Side-chain swaps in a minibinder against a cyanovirin-N domain-containing protein

The target is a cyanovirin-N domain-containing protein from Colletotrichum.

Target sequence: MKVSAVLALFATSAIATEFGKTCRDEHIDANTDVLTAKCDTGDGKGTLLDTSLNLNDCFGFQNNQIQYANQGHFGDVCKDCFSYRLPDPIYEIFGVFRVWMNCTCNGSPTESAINLDKTPISNKFGTLSCARG

Starting binder sequence: SQIEEVERQILEAQLHHAGILEAVESGRLRLTGKELMQEPDKFLARMGELRRRHAELVAEAAQ

All structures and effects on binding described here are computed predictions rather than measurements.

1. The first variant swaps binder leucine 21 to valine in helix 1 and proline 40 to leucine in helix 2, and it ranks worse. Neither it nor the starting design is placed reliably on the target, so contacts cannot explain why. The starting design remains the baseline.

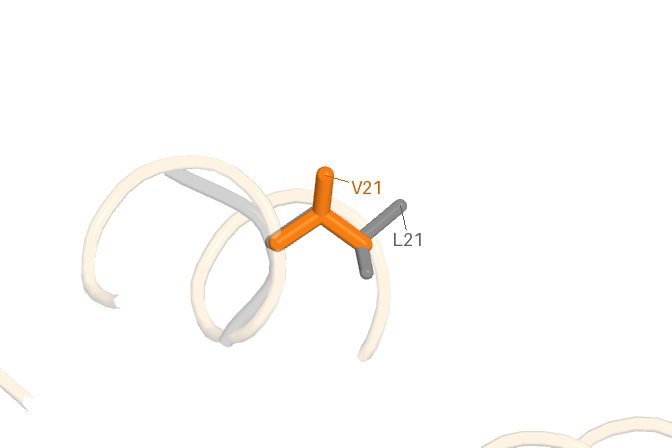
Leucine 21 to valine, with the old binder overlaid on the new pose, old side chain gray and new orange; target residues, blue in other close-ups, are too distant to draw. The close-ups each come from a single predicted structure, whose polar contacts are dashed; the discussion ignores those that don't recur across predictions.

2. Pairing leucine 21 to valine with arginine 51 to serine, in helix 2, reduces predicted binding. The binding mode is again uncertain, and the valine, although common to both variants, is never tested alone.

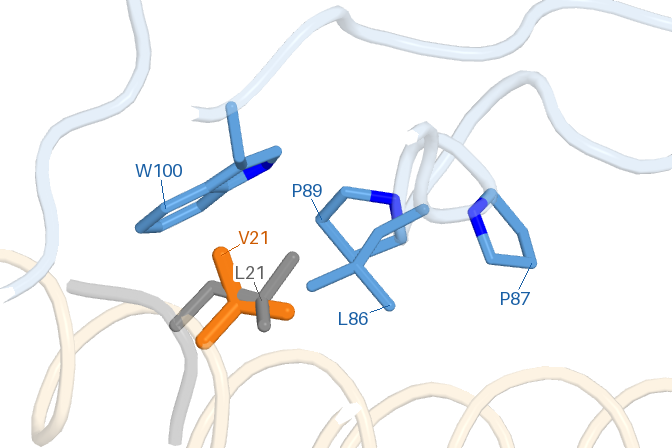
Leucine 21 to valine, with target Leu86, Pro87, Pro89 and Trp100.

3. Swapping glutamate 25 to proline in helix 1 makes predicted binding weaker. Proline lacks the backbone NH used in helical hydrogen bonding and may distort the helix, but there is no dependable pose to confirm this.

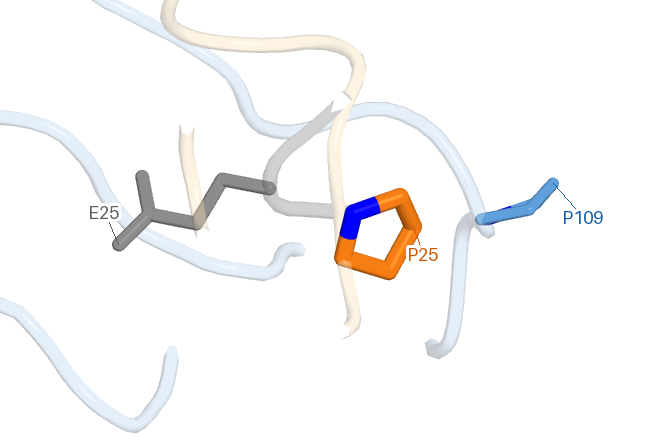
Glutamate 25 to proline, with target Pro109 and the old binder overlaid on the new pose.

4. With leucine 36 to isoleucine and leucine 44 to isoleucine, both in helix 2, predicted binding is essentially unchanged. Contacts now emerge, with binder Ile36 against target Tyr84 and binder Ile44 against target Phe97, but they bring no clear advantage and neither swap is kept.

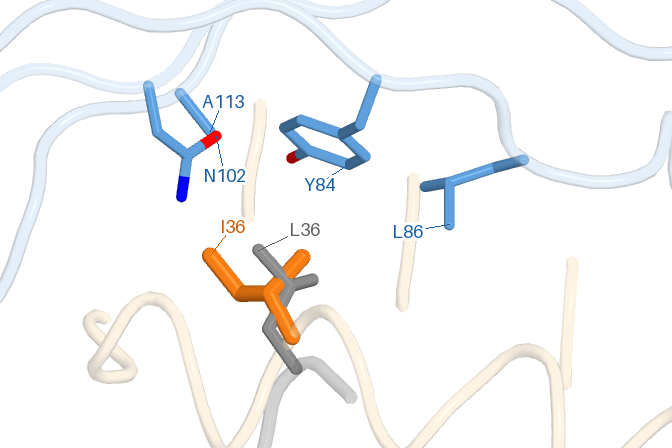
Leucine 36 to isoleucine, with target Tyr84, Leu86, Asn102 and Ala113.

5. The variant combining arginine 30 to asparagine in the loop with leucine 44 to tyrosine ranks far better and becomes the baseline. Where the starting design has no settled placement, binder Asn30 now rests on target Thr110, and binder Tyr44 lies against target Pro87 and Glu92, hydrogen bonding to the latter. Tyrosine plausibly suits this mixed surface, offering a ring to the proline and a hydroxyl to the carboxylate.

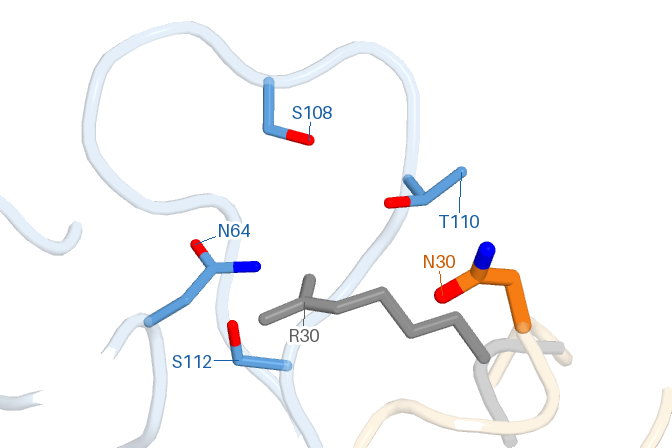
Arginine 30 to asparagine, with target Asn64, Ser108, Thr110 and Ser112.

6. Returning tyrosine 44 to leucine makes predicted binding far weaker. Leucine still touches target Pro87 but loses both the packing and the hydrogen bond with Glu92. This single swap shows that binder Tyr44 matters in its own right, and it stays.

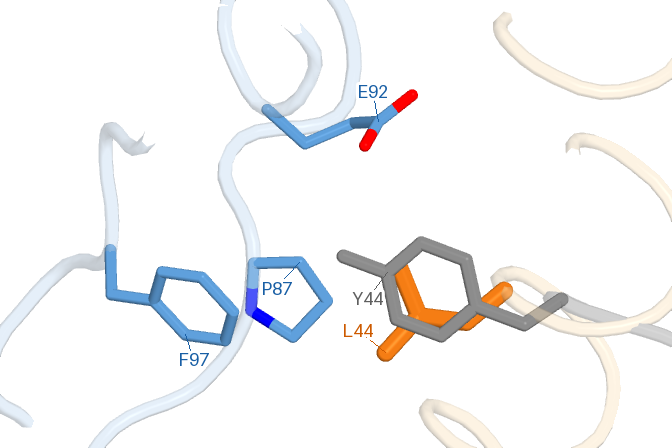
Tyrosine 44 to leucine, with target Pro87, Glu92 and Phe97.

7. A variant carrying glutamate 25 to glutamine and asparagine 30 to tyrosine is predicted to bind far worse, and its placement becomes unreliable. In the baseline, binder Glu25 lies against target Trp100 and forms a salt bridge with target Lys118. Neutral glutamine cannot keep that charge pairing, although a bulky ring beside target Thr110 could also be responsible.

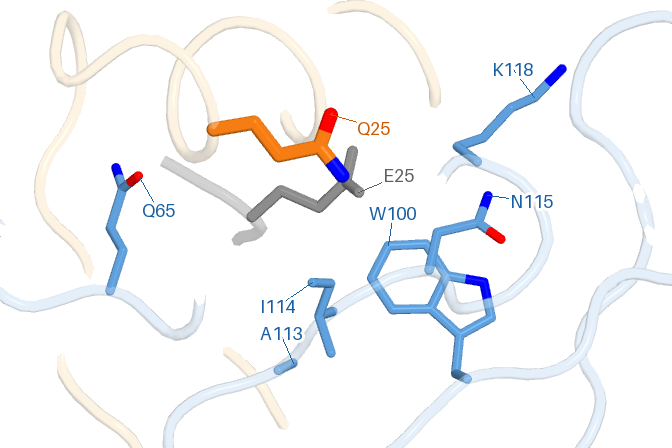
Glutamate 25 to glutamine, with target Gln65, Trp100, Asn115 and Lys118.

8. Swapping glutamine 14 to tryptophan in helix 1 together with tyrosine 44 to methionine sharply reduces predicted binding. No trustworthy pose remains. Tryptophan may be too large where binder Gln14 meets target Pro89 and Ile90, while methionine lacks the ring and hydroxyl that binder Tyr44 presents to target Pro87 and Glu92.

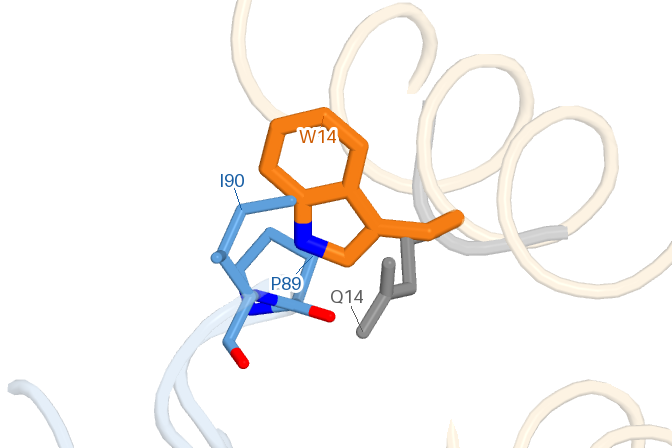
Glutamine 14 to tryptophan, overlaid on the earlier design's pose, with target Pro89 and Ile90.

9. Histidine 17 to tryptophan in helix 1, combined with asparagine 30 to arginine, improves predicted binding, and both swaps enter the baseline. Binder His17 touches only target Pro89, whereas the larger indole spans Leu86, Pro87 and Pro89 and hydrogen bonds to the Pro87 backbone. The restored binder Arg30 trades packing against target Thr110 for hydrogen bonds to Ser112 and the backbones of Asn64 and Glu111. Either swap may drive the gain, which comes even though binder Tyr44 loses contact with target Glu92.

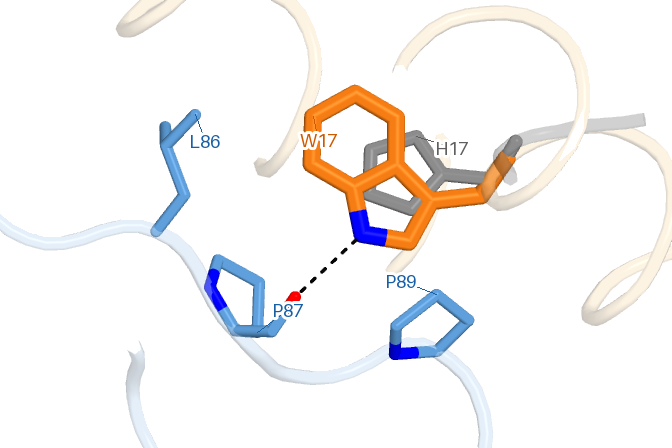
Histidine 17 to tryptophan, with target Leu86, Pro87 and Pro89.

10. With leucine 36 to threonine alone, the variant ranks far worse. Binder Leu36 sits against target Tyr84 and Leu86, while threonine makes no lasting contact with the target. It is probably too short and polar for this hydrophobic strand surface, a reading consistent with the tolerance of isoleucine in variant 4.

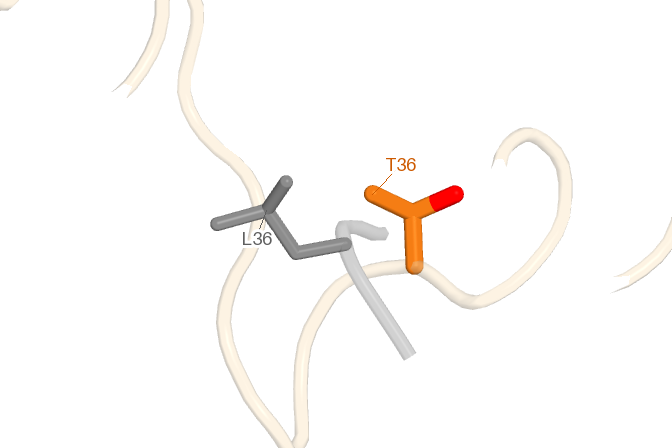
Leucine 36 to threonine, with the old binder overlaid on the new pose and no target residue near enough to draw.

11. The loop swaps leucine 31 to tyrosine and threonine 32 to tyrosine make predicted binding much weaker. Binder Leu31 only grazes target Asn102 and Glu111, and Tyr31 gains a main-chain hydrogen bond with Glu111. However, binder residue 32 moves from target Glu111 to Pro109 and Thr110, and binder Gly33 loses its backbone bond to Glu111. The rings may push the loop out of register.

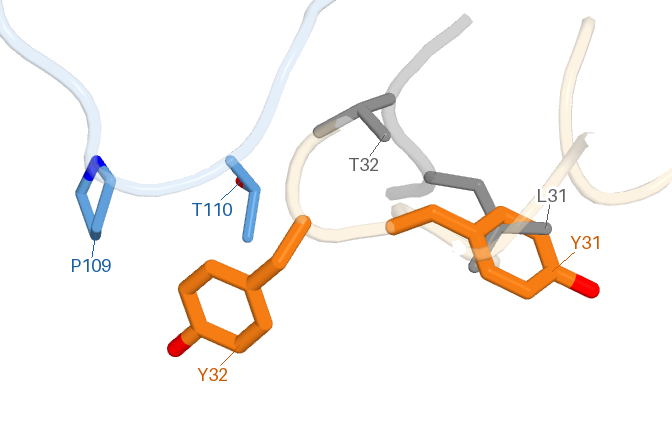
Leucine 31 to tyrosine and threonine 32 to tyrosine, with target Pro109 and Thr110 and the old binder overlaid on the new pose.

12. Combining glutamine 14 to phenylalanine with tyrosine 44 to phenylalanine gives a variant that ranks far worse. The baseline contacts of these residues with target Pro89, Ile90 and Pro87 give way to an uncertain pose. As in variant 8, the effect of an aromatic residue at binder position 14 cannot be separated from that of losing Tyr44.

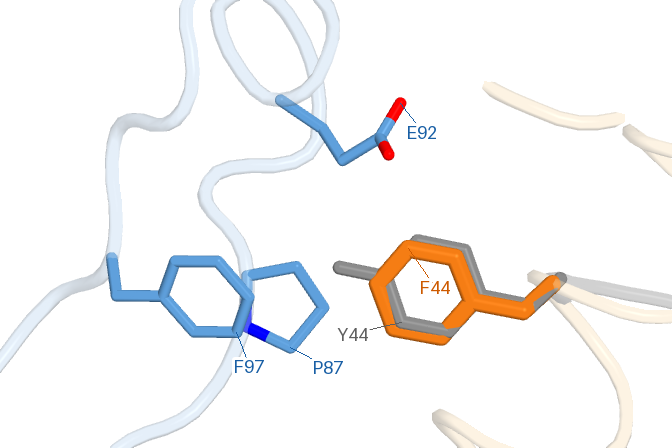
Tyrosine 44 to phenylalanine, with target Pro87, Glu92 and Phe97.

13. Glutamate 25 to histidine with leucine 36 to glycine greatly reduces predicted binding. Binder His25 still meets target Trp100 but lacks the salt bridge to Lys118 and the hydrogen bond to Asn115, while binder Gly36 has no side chain to cover target Tyr84 and Leu86. The binder shifts on the target, perhaps because both helices lose an anchor.

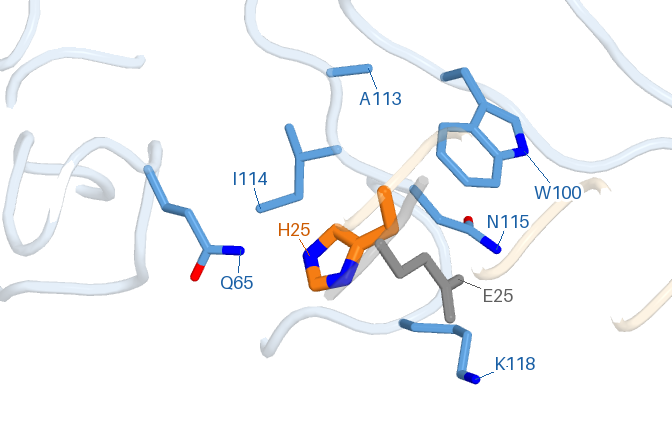
Glutamate 25 to histidine, with target Gln65, Trp100, Asn115 and Lys118.

14. Swapping proline 40 to glycine makes predicted binding far stronger, and this variant becomes the baseline. Binder Pro40 lies against target Leu86 and Pro87, whereas glycine only brushes Pro87. Elsewhere, hydrogen bonds involving backbone groups appear between binder Gln14, Glu25 and Leu31 and target Pro89, Gln65 and Asn102, respectively, although Gln14 loses its packing and Glu25 its bond to target Asn115. Removing the rigid ring may let helix 2 relax and the binder seat better.

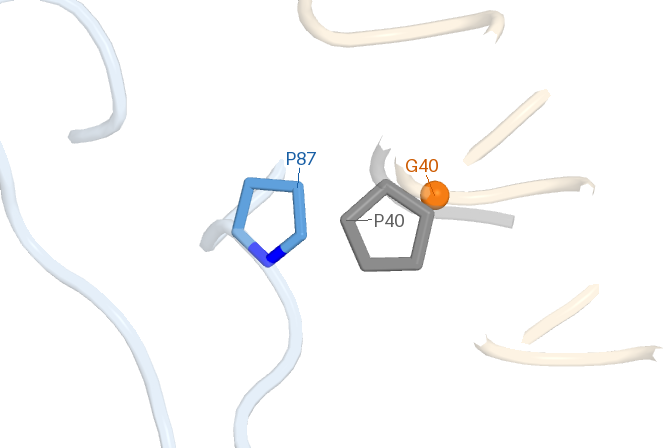
Proline 40 to glycine, with target Pro87 and the old binder overlaid on the new pose.

15. With valine 24 to tryptophan in helix 1 and glycine 33 to asparagine in helix 2, the variant is predicted to bind far worse. Binder Trp24 keeps valine's contact with target Trp100, reaches Ala113 and hydrogen bonds to Tyr84. Binder Asn33 touches target Phe82 but gives up the backbone bond to Glu111. Hydrogen bonds to target Asn64 and Gln65 also disappear, suggesting that the added bulk displaces the binder's loop region.

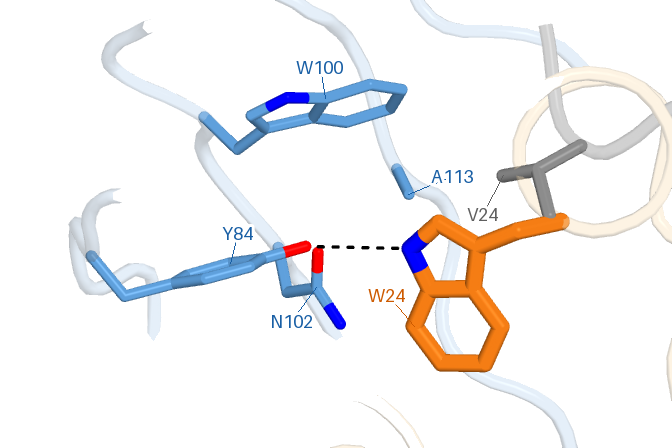
Valine 24 to tryptophan, with target Tyr84, Trp100, Asn102 and Ala113.

16. Glutamate 4 to lysine, early in helix 1, leaves predicted binding about the same and is not carried forward. Neither side chain holds a persistent contact with the target, which probably explains why reversing the charge matters so little.

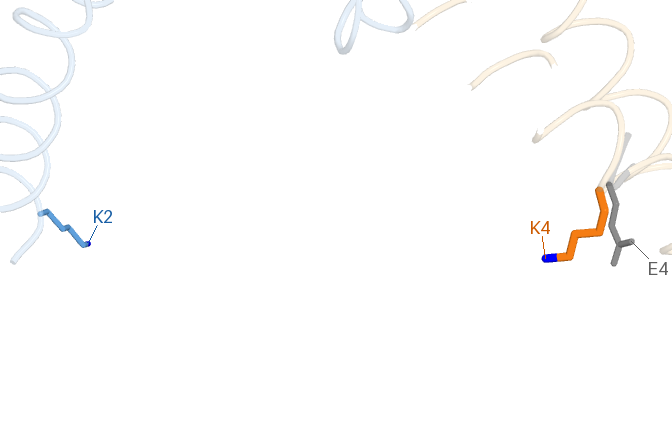
Glutamate 4 to lysine, with target Lys2.

17. The variant with glycine 33 to leucine and arginine 51 to methionine ranks worse. Binder Leu33 gains packing against target Phe82 and Tyr84 but, like Asn33, loses the backbone bond to Glu111. Binder Met51 preserves arginine's contact with target Ile93 without its salt bridge to Glu92. Either polar loss could outweigh the added hydrophobic contact.

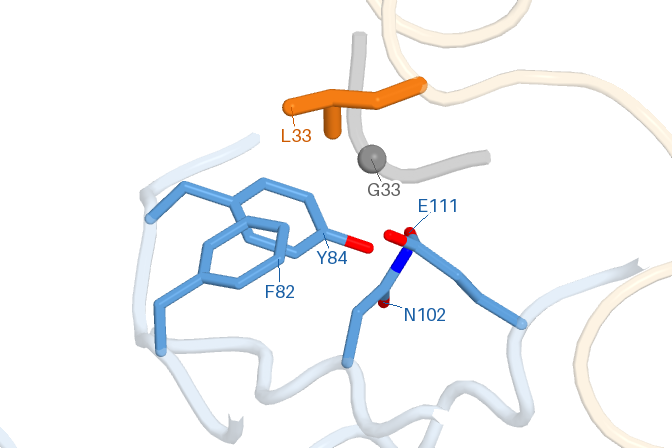
Glycine 33 to leucine, with target Phe82, Tyr84, Asn102 and Glu111.

18. After swapping leucine 15 to phenylalanine and alanine 18 to arginine in helix 1, predicted binding is effectively unchanged, and the baseline stands. Binder position 15 has no stable target contact with either side chain, and binder Arg18 meets target Pro89 as alanine does. The bond from binder Gln14 to target Pro89 and the packing of binder Tyr44 against target Glu92 vanish at little apparent cost.

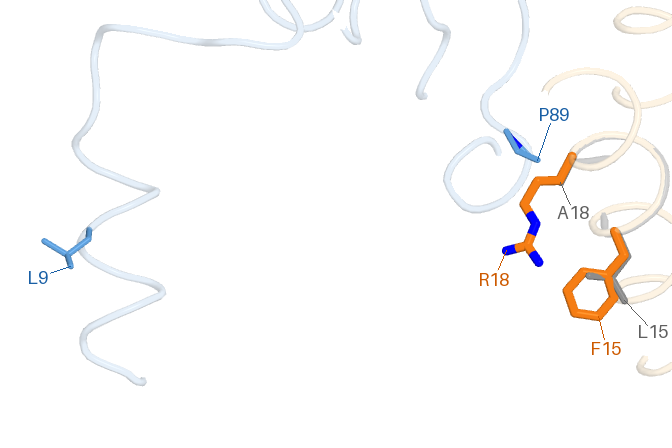
Leucine 15 to phenylalanine and alanine 18 to arginine, with target Leu9 and Pro89.

The best design overall is variant 14, which ranks far better than the start and has a confidently predicted interface. It carries histidine 17 to tryptophan, proline 40 to glycine and leucine 44 to tyrosine, with the original Arg30 restored.

Final binder sequence: SQIEEVERQILEAQLHWAGILEAVESGRLRLTGKELMQEGDKFYARMGELRRRHAELVAEAAQ

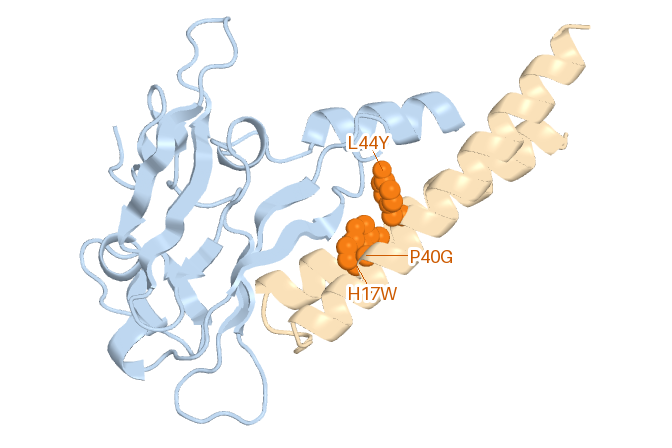
The final complex, with the target pale blue, the binder pale orange and the side chains that differ from the start as orange spheres.

The predictions favor a binder that covers the target's hydrophobic stretch from Tyr84 to Pro89. This calls for a leucine-sized aliphatic side chain at binder position 36 against target Tyr84 and Leu86, tyrosine at 44 against target Pro87, Glu92 and Phe97, and glycine rather than proline at 40. Single swaps support each of these choices. Tryptophan at binder position 17, across target Leu86, Pro87 and Pro89, is supported only jointly with Arg30.

Around this patch, the predictions favor polar partners, although the evidence comes from paired swaps. Binder Glu25 pairs with target Lys118, binder Arg51 with target Glu92, and binder Arg30 with target Asn64 and Ser112, while the backbone of binder Gly33 bonds to target Glu111.

The predictions disfavor a short or polar residue at binder position 36 and a return to leucine at 44. Less certainly, they disfavor removing the charges at 25 and 51, placing aromatic rings at 14, 24, 31 or 32, and adding a side chain at 33. New packing near the binder's loop does not appear to compensate for the hydrogen bonds lost with it.